The target is a helix-turn-helix protein from Clostridiaceae.

Target sequence: MVLVANTNEFNKLKKELGLNYSQLAQKIGVSRTQLWRVLNQQCVPGEQFITGFKIAFPNCEFEKFFLLQTLQQSDTQSTA

Starting nanobody, numbered sequentially along the chain: QVQLVESGGALVQPGGSLRLSCAASGFTFITHNDSWYRQAPGKEREWVAAIDPDGDETSYEDSVKGRFTISRDDARNTVYLQMNSLKPEDTAVYYCARLTTEGKRVTRYWGQGTQVTVSS

In silico complex, binder last:
């Protein structure tokens, strides 16, 4: 099992705060590229990302933004 | 049921252009990231471009930056990839993908793919 970012909740937070990805990354203390990779499930959030999020957003519920799940299966449904 | 359907793949000459479309249906979530991936023969599927739910933020793999443009038409529930200045190394099956959360599980949905071939 791995800890993954809840992409929908991060997108809602960004929108509610009126931020773009660069500004959100700056608040968390990571690069825009690292934020993008975490939110698009190209890597798992590391200690810098998690610690930075907790410092930047101390009132956000951790369990809404970080989900514990089994390794992602890429295709859950055929489109054709 | 959810569905993603790609179209627009073709055979083109180097330097040419193509526009790929991805029609989405059956999704109930409005906060999702859409992406294009591609897979060349004998290689792993790789990320190409992505767009956020509002259409305000885009990101590109370095090798396509400046040549490819991702966009979204919310009225048609369709995601596009405009590909300009095509090179033989862009030859691949291109896949549309949508990343969303259902309950406590992050899920990526894929289309069937559309073949792009760049050859003289």
């Amino acid at each position: 099992m791995v800890l993954v970012a809840n992409t929908n909740e991060f997108n809602k937070l960004k929108k509610e705060l009126g931020l773009n990805y660069s500004q959100l990354a700056q608040k968390i203390g990571v690069s825009r590229t690292q934020l993008w990779r975490v939110l698009n499930q190209q890597c798992v959030p590391g200690e810098q990302f998690i610690t930075g999020f907790k410092i930047a957003f101390p009132n956000c519920e951790f369990e809404k933004f970080f989900l514990l799940q089994t390794l992602q299966q890429s295709d859950t449904q055929s489109t054709a | 049921q959810v569905q993603l359907v790609e179209s627009g793949g073709a055979l083109v000459q180097p330097g040419g252009s193509l526009r790929l479309s991805c029609a989405a249906s059956g999704f109930t979530f409005i906060t999702h990231n859409d992406s294009w991936y591609r897979q060349a023969p004998g290689k792993e599927r790789e990320w190409v471009a992505a767009i956020d739910p509002d259409g305000d933020e885009t990101s590109y793999e370095d090798s396509v930056k400046g040549r490819f443009t991702i966009s979204r038409d919310d009225a048609r529930n369709t995601v596009y990839l405009q590909m300009n200045s095509l090179k033989p190394e862009d030859t691949a099956v291109y896949y549309c993908a949508r990343l969303t959360t259902e309950g406590k599980r992050v899920t990526r949905y894929w289309g069937q793919g559309t073949q792009v071939t760049v050859s003289s």

All structures and binding effects here are computed, and only experiments could confirm them.

The first mutant carries E57R in the binder's CDR2 loop and is predicted to weaken binding. E57 forms a salt bridge with target R32, rests against target N20 and Y21, and hydrogen-bonds to the Y21 backbone. With arginine, the complex cannot be modelled reliably, plausibly because a positive charge now faces R32. The starting design remains the parent, the best design so far.

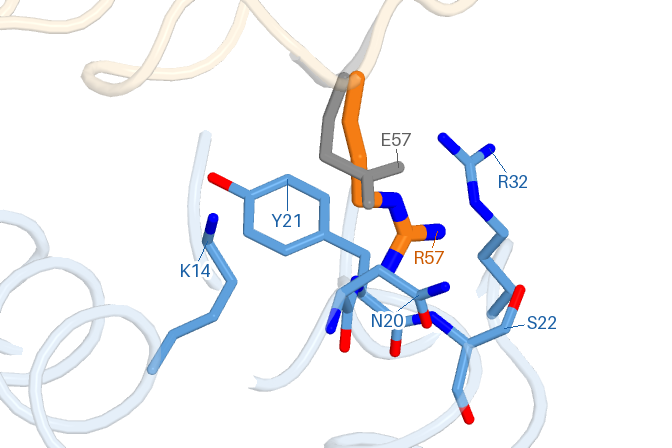
E57R laid onto the parent's pose near target Y21 and R32, with the old side chain gray, the new one orange and target residues blue. Each close-up shows one of several predicted models, with close polar atoms joined by dashes; only those that persist from model to model count as bonds in the text.

Combining I30D in CDR1 with K104R in CDR3 is predicted to improve binding. Binder position 30 has no consistent partner before or after. R104 keeps the lysine's packing against target L67 and adds a hydrogen bond to the backbone of target E63. That bond is a tempting explanation, but this mutant cannot separate the swaps. Both pass into the new parent.

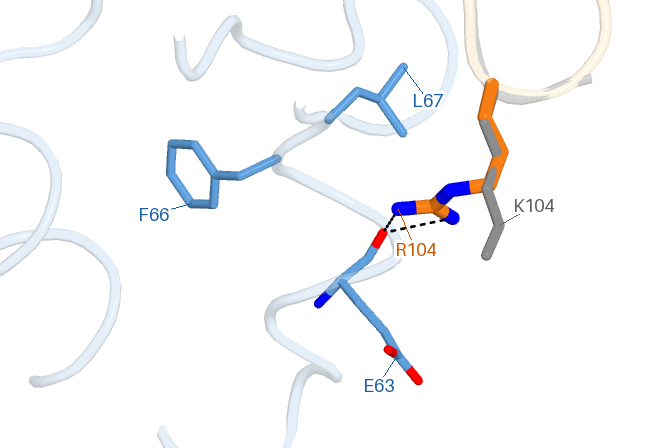
K104R beside target E63, F66 and L67.

With T101V in CDR3, predicted affinity falls sharply. The parent's threonine hydrogen-bonds to target N6 and lies against target N8, whereas the mutant has no dependable pose. Valine is similar in size but lacks the hydroxyl, which suggests that this polar group matters. T101 stays.

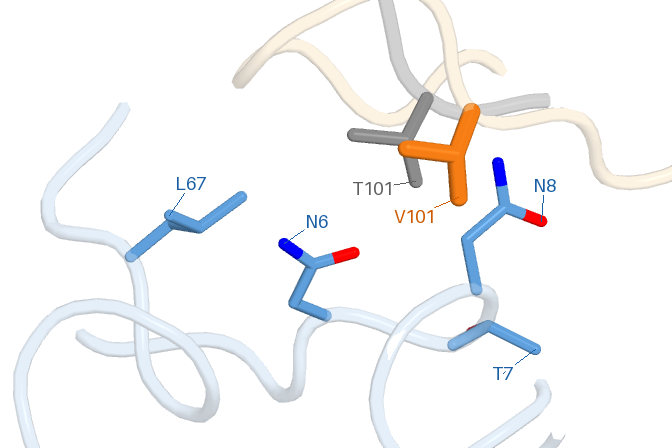
T101V near target N6, T7 and N8.

R108Q, also in CDR3, leaves predicted binding about unchanged. The arginine hydrogen-bonds to the backbone and side chain of target N40, while glutamine only brushes target N40, Q72 and S74. Elsewhere, binder E57 gains a salt bridge with target K14, which may offset the loss. The parent keeps R108.

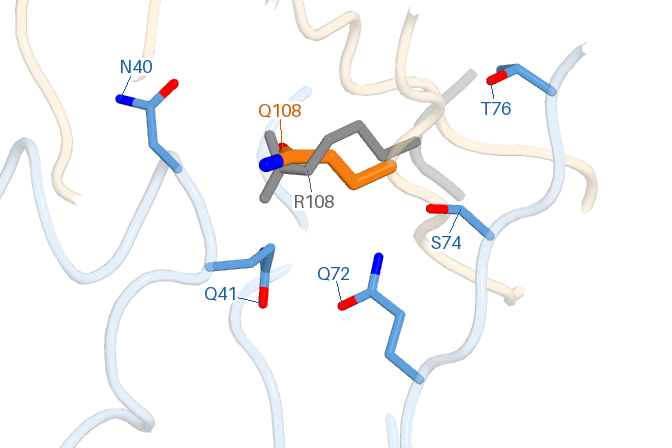
R108Q with target N40, Q72 and S74.

The next mutant pairs D52A in CDR2 with T101I in CDR3, and it comes out far behind in the prediction. Binder D52 normally forms a salt bridge with target K14 and sits against target Y21, while T101 bonds to target N6. Neither replacement can make those polar interactions, and no trustworthy pose emerges. Either swap or both could be responsible, and neither is kept.

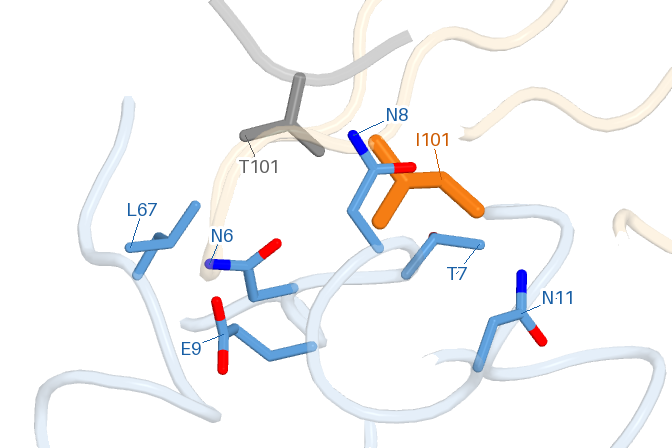
T101I laid onto the parent's pose near target N6 and N8.

Making N33R in CDR1 together with E57M in CDR2 is predicted to impair binding severely. A long, charged side chain replaces the asparagine that hydrogen-bonds to target N11, and methionine removes the charge that pairs with target R32. Both are plausible costs, but the mutant's placement is too uncertain to show new contacts, and the effects cannot be separated. The parent stands.

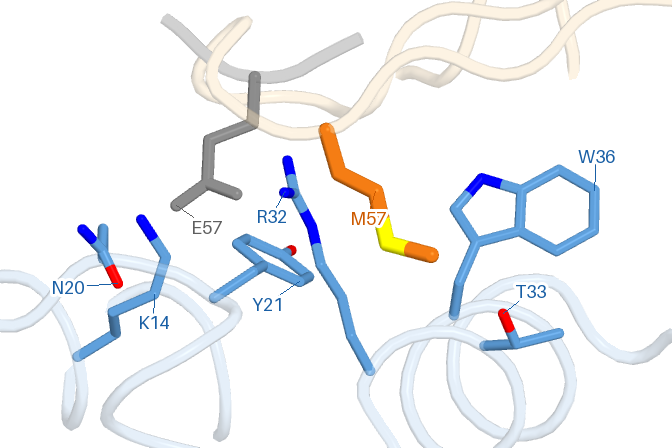
E57M among target Y21, R32 and W36.

Predicted affinity rises with H32G in CDR1. The histidine only grazes target N8, but the glycine hydrogen-bonds to it through the backbone. Nearby, binder D30 now packs against N8, bonds to it through its own backbone and forms a salt bridge with target K12. Removing the ring probably lets the loop settle closer. This seems to outweigh the contacts lost between binder D52, P53 and R105 and target Y21, N11 and T70, respectively. The mutant becomes the parent.

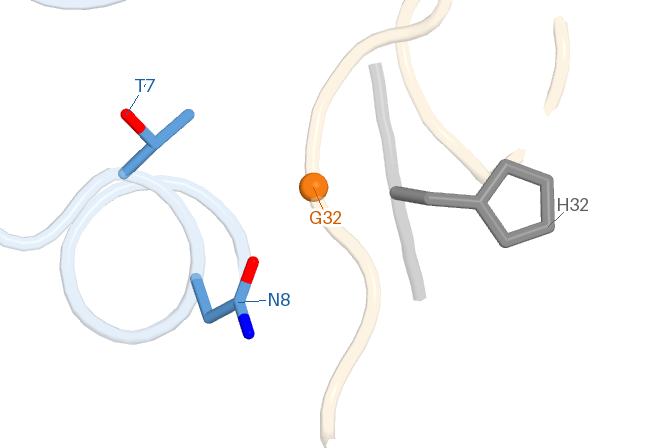
H32G next to target T7 and N8.

L99Q in CDR3 comes out behind in the prediction. Leucine lies against target N40 and Q41. Glutamine instead hydrogen-bonds to target T7, Q41 and the L39 backbone, while binder D30 loses its packing on target N8. A polar group must shed water to enter an interface, and the new bonds may not repay that cost and the lost packing. L99 is retained.

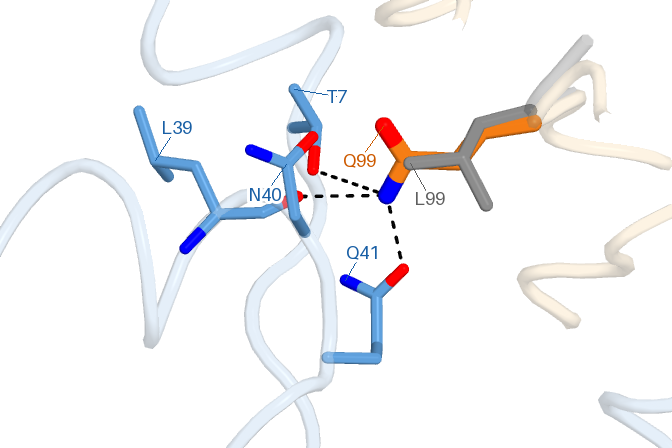
L99Q among target T7, L39, N40 and Q41.

When T101V is made on the parent that now carries G32, predicted binding is reduced. Here threonine hydrogen-bonds to target N6 and N8, whereas valine merely rests against N8, and binder D30 stops packing on that residue. This again points to the hydroxyl as the useful feature, and the swap is dropped.

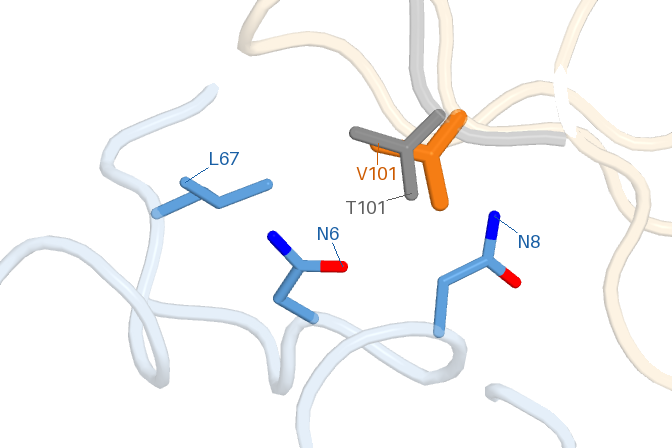
T101V with target N6, N8 and L67.

Placing tyrosine in CDR3 with L99Y is predicted to weaken binding greatly. Like leucine, it packs against target N40 and Q41, and it adds a hydrogen bond to the N40 backbone. However, binder R108 loses its own bond to that backbone, T101 its bond to target N8, and D30 its salt bridge with target K12. The larger ring may be accommodated only by disturbing the wider interface. The parent keeps leucine.

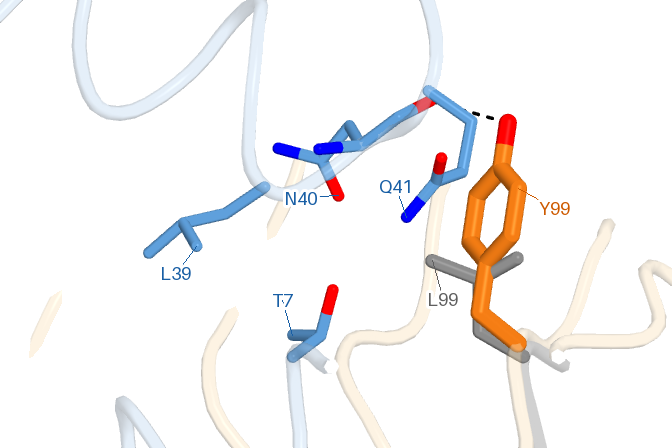
L99Y beside target L39, N40 and Q41.

Shortening an acidic side chain in CDR2 with E57D is predicted to strengthen binding. Aspartate preserves the packing against target N20, Y21 and W36 and the bond to the Y21 backbone, but its salt bridge is with target K14 instead of R32. Binder N33 also gains a hydrogen bond to target Y21, and binder D52 and P53 settle against target K14 and N11, respectively. The shorter acid appears to allow a closer fit while still matching this positively charged patch. D57 is carried forward.

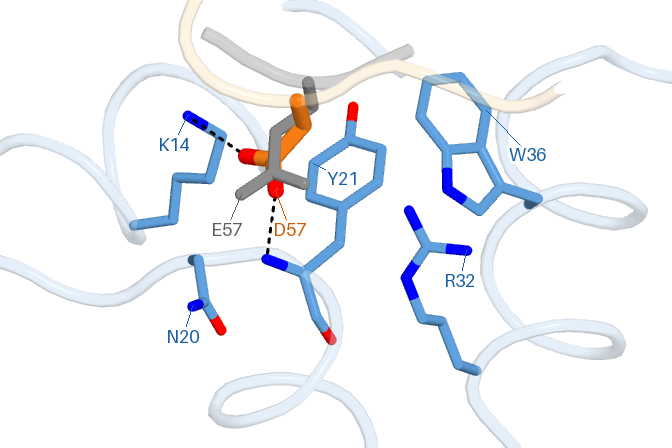
E57D among target K14, Y21, R32 and W36.

A mutant with S59N in CDR2 and L99Y in CDR3 has lower predicted affinity than the new parent. N59 keeps the serine's contact with target W36 and adds a hydrogen bond to target R32. Y99 again bonds to the backbone of target N40 as binder R108 loses that bond. Leucine's packing on target T7 also goes, as does that of binder D52 on target K14. The earlier result makes tyrosine the likelier cause, but S59N is not tested alone. Neither swap is adopted.

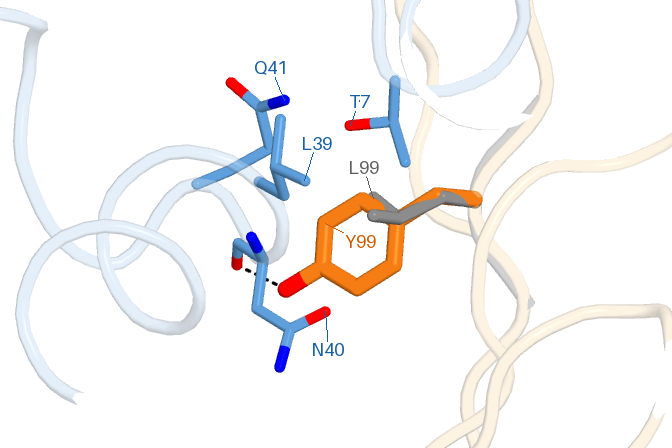
L99Y near target T7, N40 and Q41.

I51L in CDR2 is predicted to impair binding. Both isoleucine and leucine make only glancing contact with target W36, so the contacts do not explain the result. The different branching might alter how the residue supports its own loop. I51 remains.

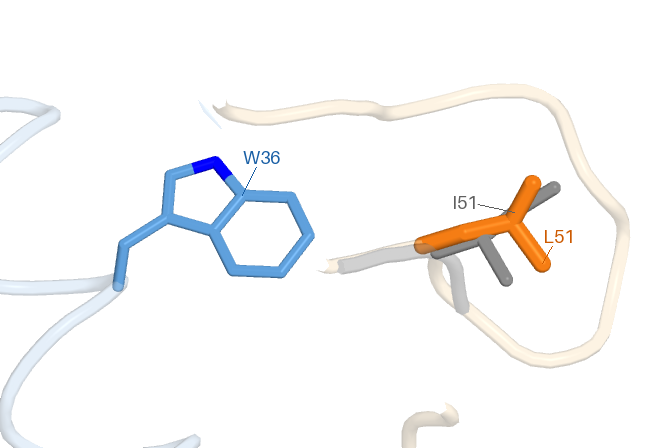
I51L alongside target W36.

With N33H in CDR1 and D56I in CDR2, predicted binding is essentially unchanged. Histidine keeps the asparagine's hydrogen bonds to target Y21 and N40, loses the one to N11, and packs against target T7, Y21, W36, L39 and N40. Binder position 56 gives up a faint contact with target K14. Meanwhile, binder D30 and D52 lose packing on target N8 and K14, and binder G32 loses its bond to N8. Gains and losses may cancel, and the parent is kept.

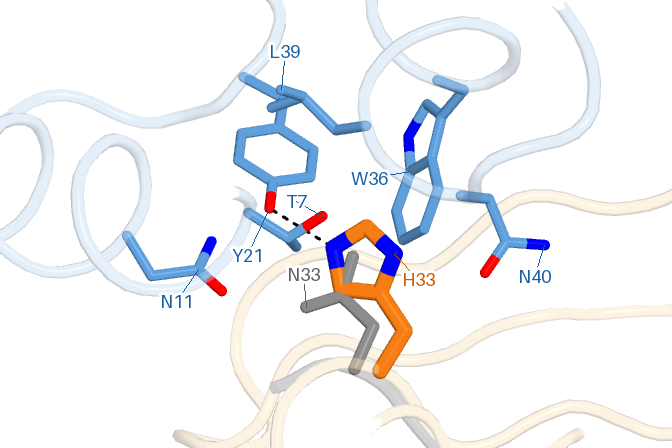
N33H surrounded by target N11, Y21, W36 and N40.

Predicted affinity falls steeply with I51Y in CDR2. The isoleucine hardly reaches target W36, yet with tyrosine the binder cannot be placed with any certainty. Lost contacts offer little explanation. Together with I51L, this suggests that isoleucine's shape matters within the nanobody itself, and it stays.

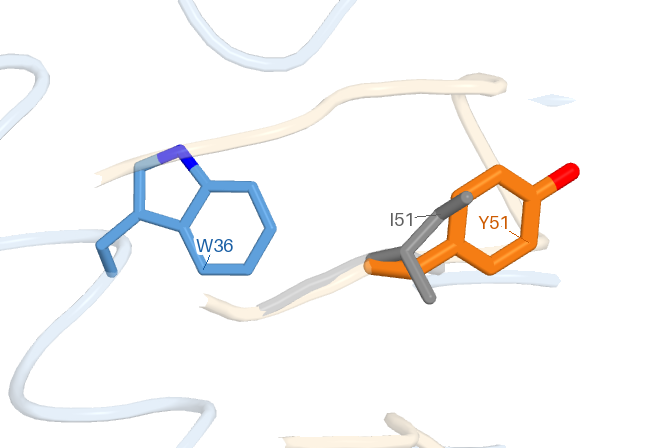
I51Y laid onto the parent's pose near target W36.

Restoring the original CDR3 lysine with R104K makes little difference to predicted binding. Arginine bonds to the backbone of target E63 and rests on target L67, while lysine only skims target L67, L68 and Q69. The arginine's contacts therefore seem dispensable in this parent, a caution against crediting them for the earlier gain from I30D with K104R. R104 is left in place.

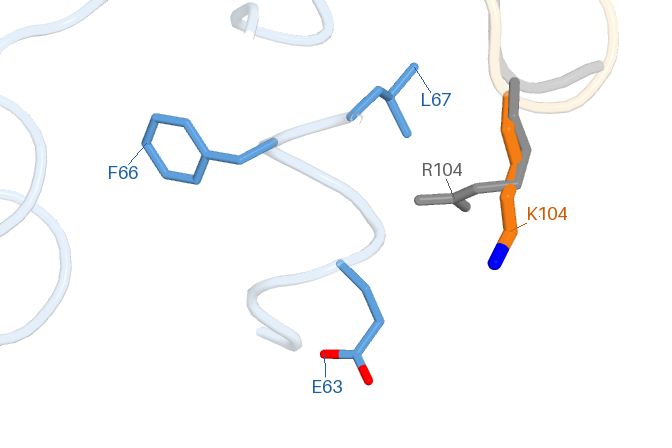
R104K beside target E63, F66 and L67.

The best design overall carries I30D, H32G, E57D and K104R. It comes out far ahead of the starting nanobody in the prediction, and its interface is modelled with confidence.

Final sequence: QVQLVESGGALVQPGGSLRLSCAASGFTFDTGNDSWYRQAPGKEREWVAAIDPDGDDTSYEDSVKGRFTISRDDARNTVYLQMNSLKPEDTAVYYCARLTTEGRRVTRYWGQGTQVTVSS

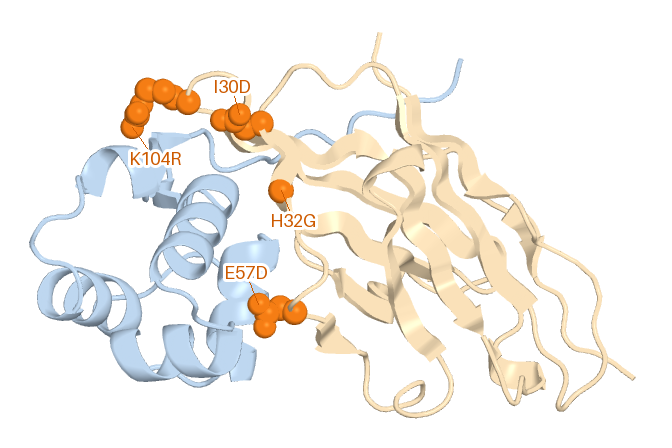
The final complex, with the target pale blue, the binder pale orange and the side chains that differ from the start as orange spheres.

Against this target, the predictions favor an acidic CDR2. Binder D52 and D57 pair with target K14, and D54 with target K15. At position 57, aspartate is preferred to glutamate, and arginine does worse than glutamate. The small binder residues A50 and S59 lie against target W36, while I51 is best left alone despite its slight contact. In CDR1, glycine at position 32 appears to let the backbone reach target N8 and to bring binder D30 to target K12. Position 33 suits a compact hydrogen-bonding side chain facing target Y21 and N40.

In CDR3, the predictions favor a medium-sized nonpolar leucine at position 99, against target T7, N40 and Q41, and threonine's hydroxyl at position 101, beside target N6. Binder V106 adds packing and a backbone bond, though it is never varied, and positions 104 and 108 tolerate lysine and glutamine, respectively. The swaps to avoid are those that strip negative charge from positions 52 or 57, make position 101 nonpolar, or put glutamine or tyrosine at position 99, where extra hydrogen bonds come with weaker predicted binding.